The target is 7,8-dihydroneopterin aldolase from Pseudomonadota.

Target sequence: MSPMDDVVFIDGLRTQALIGVYDFERNGPQPLVFDVEMTMDTRAAGSSDALGDTVDYAVVAQTIEQLCAGSAFALVEALAETIAAHLLRAFPIRTVALRVTKPQAVPAARGVGVRIVRHAA

Starting nanobody binder, numbered sequentially along its chain: QWQLVESGGGLVQAGGSLRLSCTASGFTSILYMMAWYRQTAGNEREWVAFITSSGISRYAKSVKGRFTISRDNAKNTVYLQMNSLKPEDTAVYYCATLGDGDDGDTIRTYWGQGTPVTVSS

Predicted complex (target, then binder):
Amino acid sequence: MSPMDDVVFIDGLRTQALIGVYDFERNGPQPLVFDVEMTMDTRAAGSSDALGDTVDYAVVAQTIEQLCAGSAFALVEALAETIAAHLLRAFPIRTVALRVTKPQAVPAARGVGVRIVRHAA
Amino acid sequence: QWQLVESGGGLVQAGGSLRLSCTASGFTSILYMMAWYRQTAGNEREWVAFITSSGISRYAKSVKGRFTISRDNAKNTVYLQMNSLKPEDTAVYYCATLGDGDDGDTIRTYWGQGTPVTVSS
């Protein structure tokens, strides 16, 4: 059972990355869509009204865009792991749930991708 | 109705320079990324460079150090400055962008009609 009441979320963040294993995927940036949920340690946030104890979702979104634009992973899982690890280090969050969708990789599908959940150490 | 209009192509001697422009108009949503591709007869389009809405740029290995992509957000225009041109840079150059599809849930790639570049020896 999670003790966290507050979730900061980003829904449908549109980005792009050099990503994929197939030749056509490696020939230019591919669109990616992120859905992100971040939980804070409510015990720490509940005991402090400081801005440093909360998450600025605009900065998180910018961080994700920057990591995507600078990356060249073959697999979306590797990109997702990198982003999740960075968010947990850079922001005061206990848990990140991250879904990365490739909306153009399988034309018959609305999108394909990976969803991961990672916890602070 | 949306348009992507390329200009600036032409004939140039090897070692010379050209500046391509692409102006986007009529789009109802944010354009997340603008890119240049090029195509020679009988081949698939080859990615050249992209620039994100926040100004992050990336280049294909074959043009890095010779080409520079930039954008003027006020004019909704992207540029490709091509220096130290080689005969192998001869191609039709296409502007491309990522934006929202008609449904608002999809991401679409939009293409210009192309501008030809010929580099003679």

Every structure and outcome here is computed, and none comes from a binding experiment.

Problem: In the starting design, our first template, binder Phe50 rests against target Leu18 and Pro29, Ser54 hydrogen-bonds to target Glu65, and Leu98 contacts target Pro31. What does Phe50Pro/Ser54Pro/Leu98Phe do?

Solution: The candidate scores far below the template and cannot be placed reliably on the target. Proline restricts the backbone and may distort CDR2, though no edit can be blamed individually.

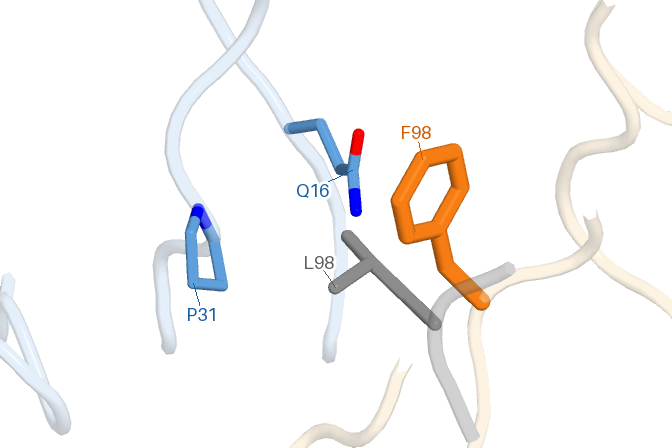
Leu98Phe beside target Gln16 and Pro31, with the old side chain gray, the new one orange and target residues blue. Here and below, any dashes link polar atoms that lie close in one sampled model; only those that persist from model to model count as bonds in the text.

Problem: Binder Ser53 grazes target Glu65, while Arg58 hydrogen-bonds to the target backbone at Ala69 and Ser71. How does Ser53Lys/Arg58His fare?

Solution: It is a far poorer predicted binder. Its position is too uncertain for contacts to explain why.

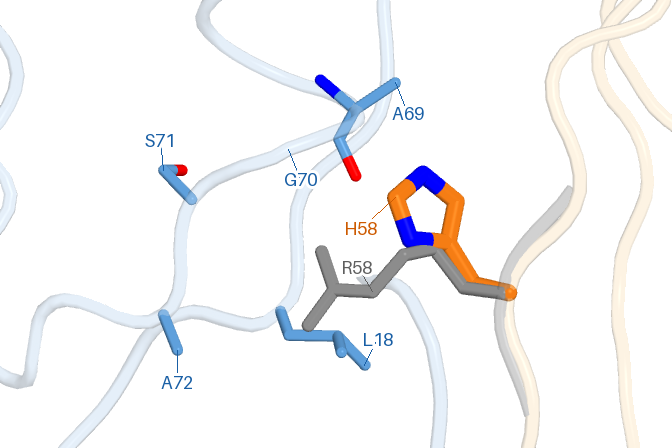
Arg58His, laid onto the template's pose, near target Leu18, Ala69 and Ser71.

Problem: Binder Tyr32 lies against target Arg14 and hydrogen-bonds to it, Met33 contacts target Gln16 and Pro29, and Phe50 meets target Leu18 and Pro29. What follows from Tyr32Phe/Met33Trp/Phe50Leu?

Solution: The modelled interface deteriorates sharply, leaving no dependable arrangement. Crowding by tryptophan is plausible, but the lost hydroxyl at 32 or ring at 50 could also matter.

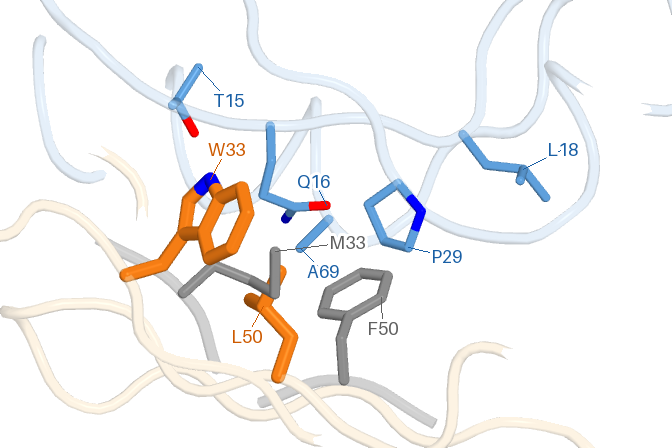
Phe50Leu and Met33Trp with target Gln16, Leu18 and Pro29.

Problem: What about Met33Tyr alone, replacing the methionine that touches target Gln16 and Pro29?

Solution: This scores far below the template, with no trustworthy placement. The site probably suits a slender, flexible side chain better than a rigid ring.

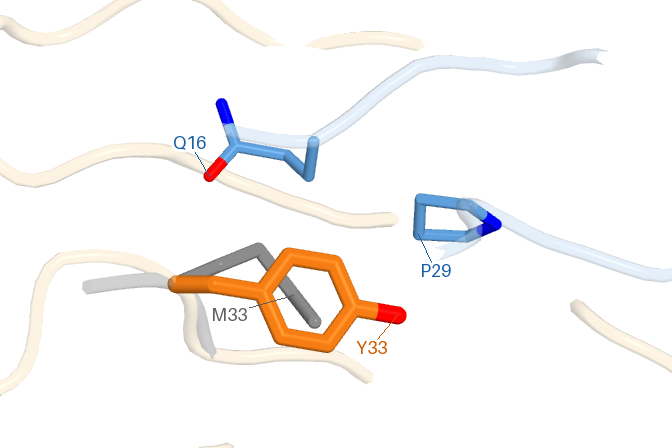
Met33Tyr, laid onto the template's pose, beside target Gln16 and Pro29.

Problem: Arg58His/Leu98Glu replaces the arginine bonded to target Ala69 and Ser71 and the leucine against target Pro31. Where does it land?

Solution: It scores about level with the template, which stays. His58 only brushes target Leu18 and Ala69, while Glu98 keeps the Pro31 contact and hydrogen-bonds to target Gln16. A gain at 98 may offset a loss at 58.

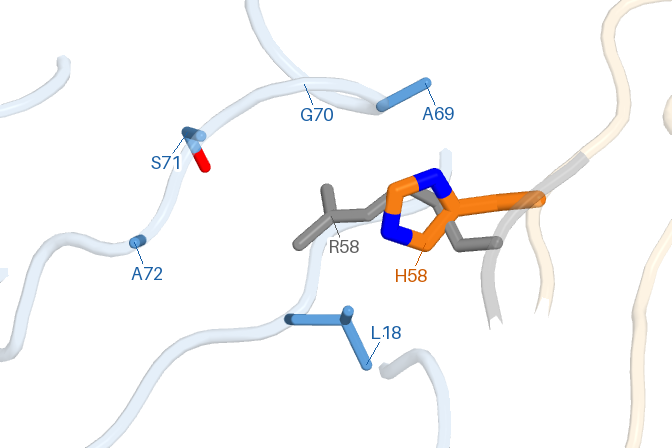
Arg58His with target Leu18, Ala69 and Ser71.

Problem: Binder Ile107 nestles among target Arg14, Pro31, Val33 and Pro103, with a backbone hydrogen bond to target Gln104. What happens with Arg58His/Ile107Val, which also replaces the arginine bonded to the target backbone?

Solution: The modelled interface deteriorates greatly, and no clear binding position emerges. Since His58 is tolerated alongside Glu98, the shorter valine is a suspect, but this pair does not isolate it.

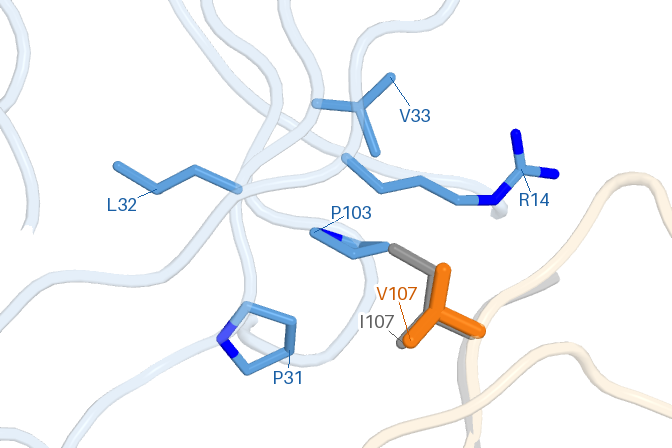
Ile107Val, laid onto the template's pose, among target Arg14, Pro31, Val33 and Pro103.

Problem: Leu98Asp puts a short acid in place of the leucine touching target Pro31. What would you expect?

Solution: The modelled interface improves, and this candidate becomes the template. Asp98 hydrogen-bonds to target Gln16, although binder Phe50 loses touch with target Leu18. A polar partner for the glutamine's amide seems more useful here than leucine's hydrophobic contact.

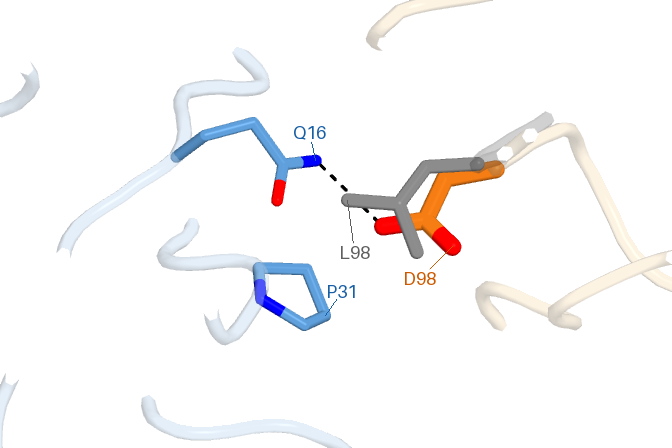
Leu98Asp beside target Gln16 and Pro31.

Problem: Binder Tyr32 leans on target Arg14 and hydrogen-bonds to it, while Arg108 just reaches target Gln104. How does Tyr32Gln/Arg108Tyr compare?

Solution: It scores above the template, and both edits carry forward. Gln32 hydrogen-bonds to the backbone of target Arg14, while Tyr108 makes no lasting target contact. Binder Phe50 regains target Leu18, and binder Asp100 loses its salt bridge to Arg14. The new backbone bond may help, but the credit cannot be divided.

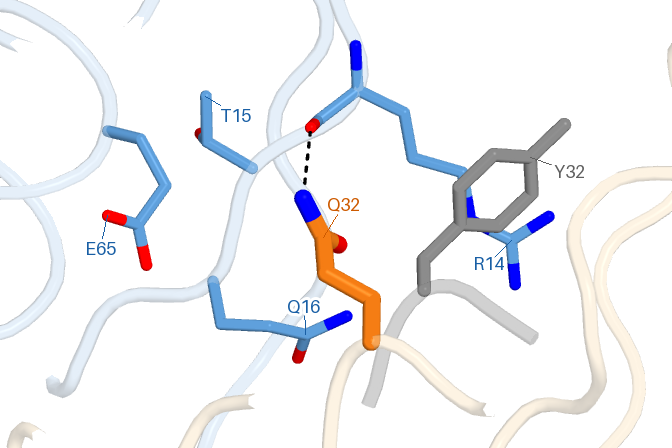
Tyr32Gln with target Arg14, Gln16 and Glu65.

Problem: Binder Phe50 contacts target Leu18 and Pro29, Thr52 hydrogen-bonds to target Glu65, and Ile56 sits on the target helix at Gln66 and Ala69. What does Phe50Tyr/Thr52Leu/Ile56Val bring?

Solution: A better predicted binder results and becomes the template. Tyr50 lies against target Gln16 and Pro29 and hydrogen-bonds to the Gln16 backbone. Leu52 meets target Glu65, Val56 meets target Glu65 and Gln66, and binder Arg58 adds a bond to the backbone of target Cys68. The added hydroxyl and refitted helix contacts may together outweigh some losses around target Leu18, Asn27 and Pro29.

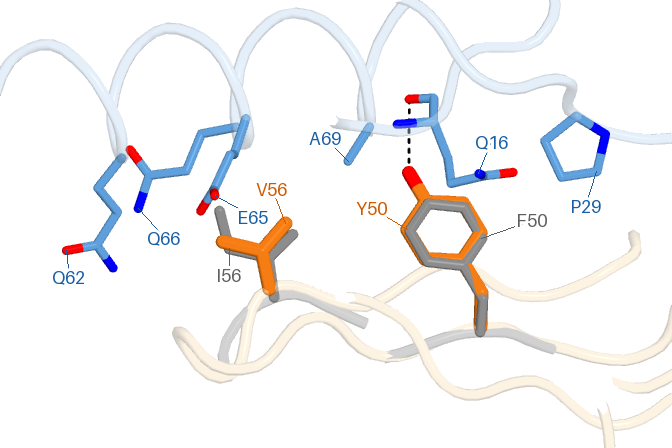
Phe50Tyr and Ile56Val, with the old binder laid onto the new pose, near target Gln16, Pro29, Glu65 and Gln66.

Problem: Binder Arg58 now touches target Leu18 and Ala69 and bonds to the target backbone at Cys68, Ala69 and Ser71. Binder Asp100 only skims target Arg14. What comes of Arg58Leu/Asp100Glu?

Solution: Predicted binding is essentially unchanged, so the template stays. Leu58 scarcely reaches target Leu18 and Ala69, and Glu100 finds no steady partner. New contacts from binder Gln32 to target Arg14 and binder Asp98 to target Gln16 may compensate.

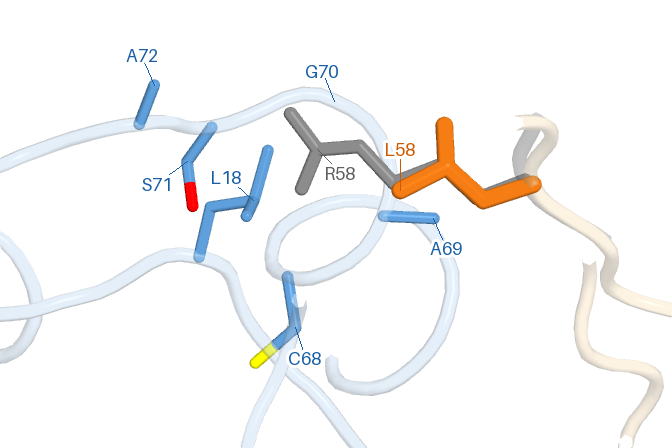
Arg58Leu with target Leu18, Cys68, Ala69 and Ser71.

Problem: Binder Gln32 hydrogen-bonds to target Glu65 and the Arg14 backbone, and Val56 rests on target Glu65 and Gln66. How does Gln32Glu/Val56Thr do?

Solution: The modelled interface deteriorates. Thr56 hydrogen-bonds to target Glu65 and Gln66, but Glu32 brings a negative charge close to that same glutamate, and binder Tyr50 loses its bond to the target backbone. Charge repulsion is a likely contributor.

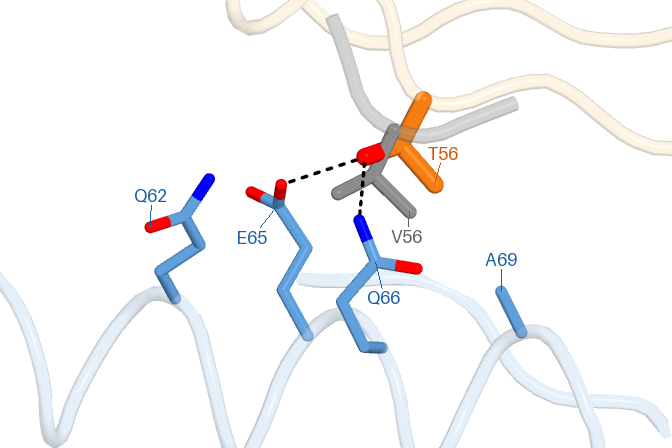
Val56Thr beside target Glu65 and Gln66.

Problem: Binder Asp105 forms a salt bridge with target Arg110, and Arg58 bonds to the target backbone around Ala69. What is the effect of Arg58Phe/Asp105Ala?

Solution: The candidate scores below the template. Phe58 touches target Ala69 and Ala105 touches target Arg110, but their polar bonds are gone. Because other candidates lose Arg58 without a net cost, the missing salt bridge may matter more, though phenylalanine could simply fit poorly.

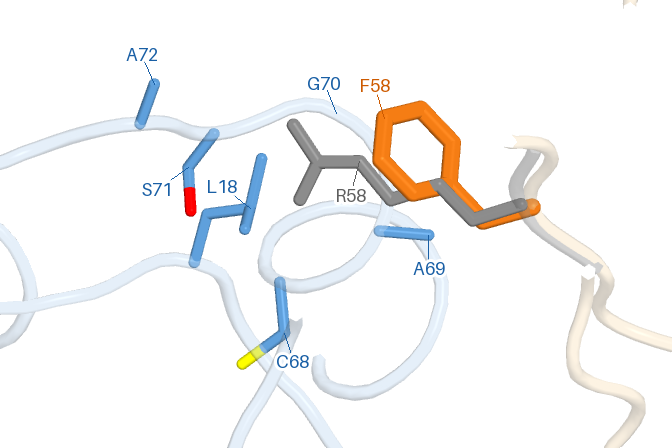
Arg58Phe with target Leu18, Cys68, Ala69 and Ser71.

Problem: Binder Gln32 bonds to target Arg14 and Glu65, Leu52 contacts that glutamate, and Asp98 now holds target Arg14 through a salt bridge and a backbone hydrogen bond. What about Gln32His/Leu52Tyr/Asp98Glu?

Solution: This is a much poorer predicted binder, with no credible position on the target. Each side chain grows, so crowding is one possible cause.

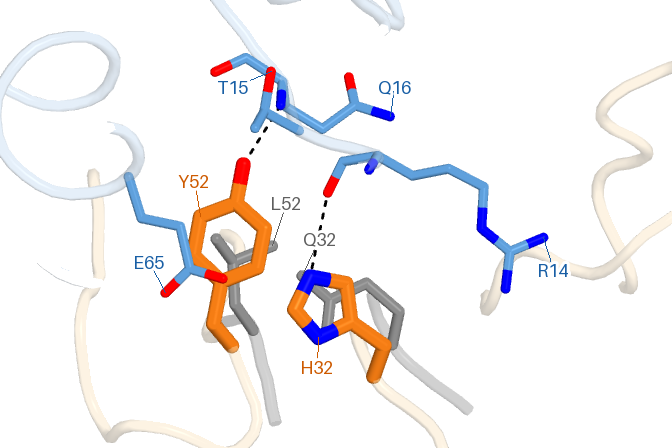
Leu52Tyr and Gln32His near target Arg14, Gln16 and Glu65.

Problem: Binder Ser54 hydrogen-bonds to target Glu65, Asp98 pairs with target Arg14, and Asp100 grazes that arginine. Where does Ser54Glu/Asp98Pro/Asp100Thr lead?

Solution: It scores far below the template, and its placement is unresolved. Glu54 may repel target Glu65, while Pro98 has neither a charge nor a backbone hydrogen to donate.

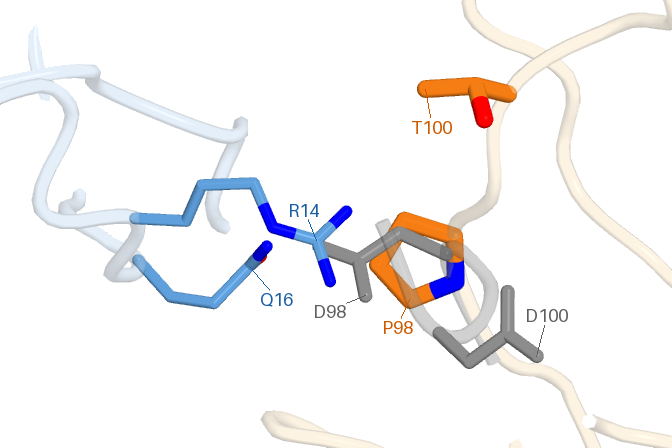
Asp98Pro and Asp100Thr, laid onto the template's pose, near target Arg14 and Gln16.

Problem: Binder Tyr50 bonds to the target backbone at Gln16, Arg58 does so at Cys68, Ala69 and Ser71, and Asp98 pairs with target Arg14. How does Tyr50Phe/Arg58Lys/Asp98Asn compare?

Solution: A poorer predicted binder emerges. Phe50 retains only target Pro29, and Lys58 keeps target Leu18 and Ser71. Asn98 preserves the backbone bond and gains target Gln16 and Pro31, but forms no salt bridge. Binder Val56 also loses its helix contacts. Even similar side chains, it seems, can lack the groups that matter.

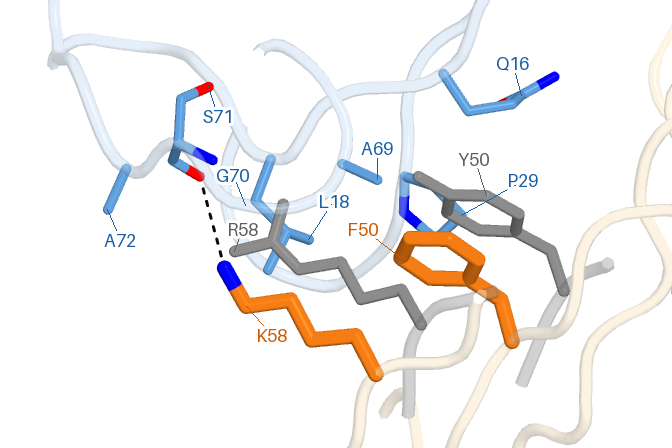
Arg58Lys and Tyr50Phe with target Gln16, Leu18, Pro29 and Ser71.

Problem: Binder Val56 lies against target Glu65 and Gln66, and Asp100 makes glancing contact with target Arg14. What does Val56Tyr/Asp100Thr do?

Solution: The modelled interface deteriorates severely. Tyr56 contacts target Ala69 instead, while Thr100 stays marginal. Binder Gln32 loses its bond to target Glu65, and Tyr50 lets go of target Gln16, suggesting that the large ring shifts the binder.

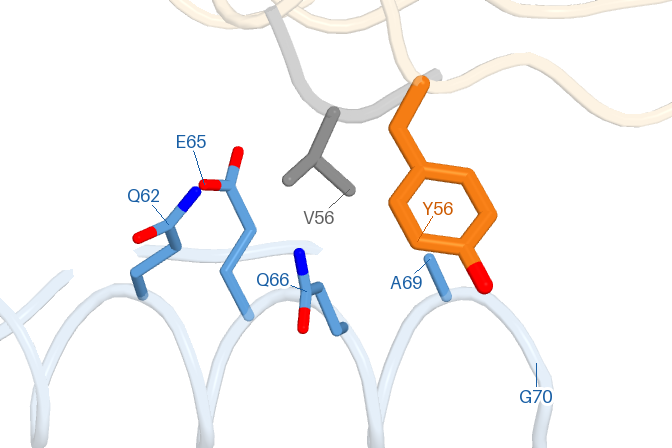
Val56Tyr beside target Glu65, Gln66 and Ala69.

Problem: Binder Met33 touches target Gln16, Tyr50 covers target Gln16 and Pro29 while bonding to the Gln16 backbone, and Asp98 pairs with target Arg14. How does Met33His/Tyr50Ser/Asp98Ser turn out?

Solution: The candidate is a far poorer predicted binder and finds no reliable seat on the target. Serine is probably too small to stand in for the ring at 50 and lacks the charge at 98, while histidine puts another ring at 33. Any of these could contribute.

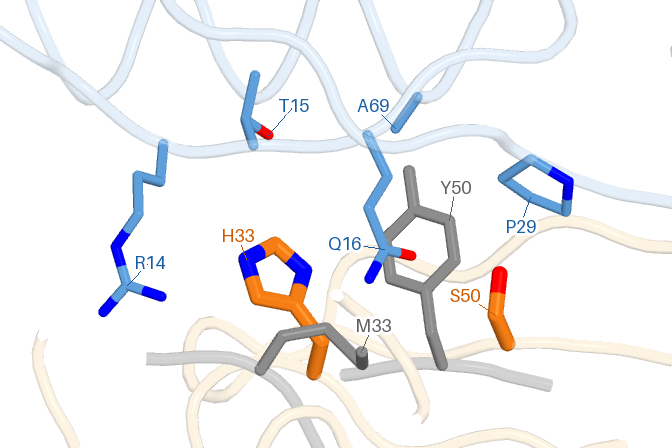
Tyr50Ser and Met33His near target Arg14, Gln16 and Pro29.

Problem: And Val56Phe alone, replacing the valine against target Glu65 and Gln66?

Solution: It scores far below the template. Like tyrosine at this position, Phe56 settles on target Ala69, and binder Asp98 loses its salt bridge to target Arg14. This isolated edit supports the inference that a ring is too bulky here.

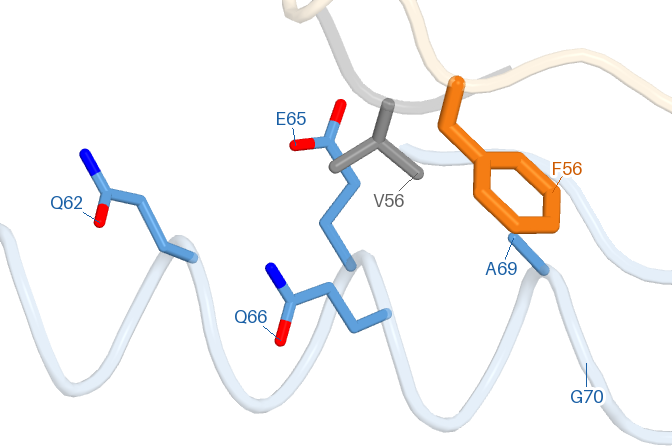
Val56Phe beside target Glu65, Gln66 and Ala69.

The best design overall carries Tyr32Gln/Phe50Tyr/Thr52Leu/Ile56Val/Leu98Asp/Arg108Tyr. It scores far above the starting design, and its interface is predicted with confidence.

Final sequence: QWQLVESGGGLVQAGGSLRLSCTASGFTSILQMMAWYRQTAGNEREWVAYILSSGVSRYAKSVKGRFTISRDNAKNTVYLQMNSLKPEDTAVYYCATDGDGDDGDTIYTYWGQGTPVTVSS

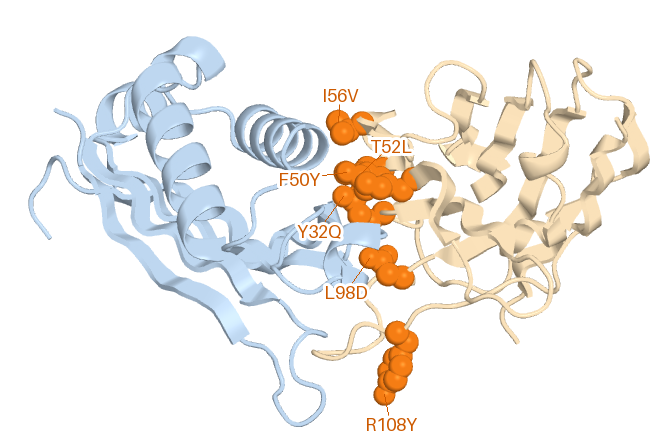
The whole final complex, with the target pale blue, the binder pale orange and the side chains that differ from the start as orange spheres.

What does this target want from a binder? The predictions favor polar partners for target Arg14 and Gln16. The clearest case is aspartate at binder position 98, the only improvement made by a single edit, which first bonds to target Gln16 and in the final design pairs with target Arg14. Glutamine at 32 and tyrosine at 50 hydrogen-bond to the backbone of that same target strand, though each arrives with other edits.

Along the target helix at Glu65 and Gln66, the models favor leucine at binder position 52, serine at 54 and a compact valine at 56. Binder Arg58 bonds to the target backbone near the end of that helix, yet some candidates replace it without a net loss. The predictions also support keeping the flexible binder Met33 against target Gln16, binder Asp105 opposite target Arg110, and binder Ile107 among target Arg14, Pro31 and Pro103. Binder Trp47 rests on target Gly28 and Pro29, but no candidate tests it.

The firmest predicted warning is against large aromatic rings at binder positions 33 and 56, where single edits are very costly. Combined edits also suggest avoiding acids at 32 and 54, close to target Glu65, and proline at 50, 54 or 98.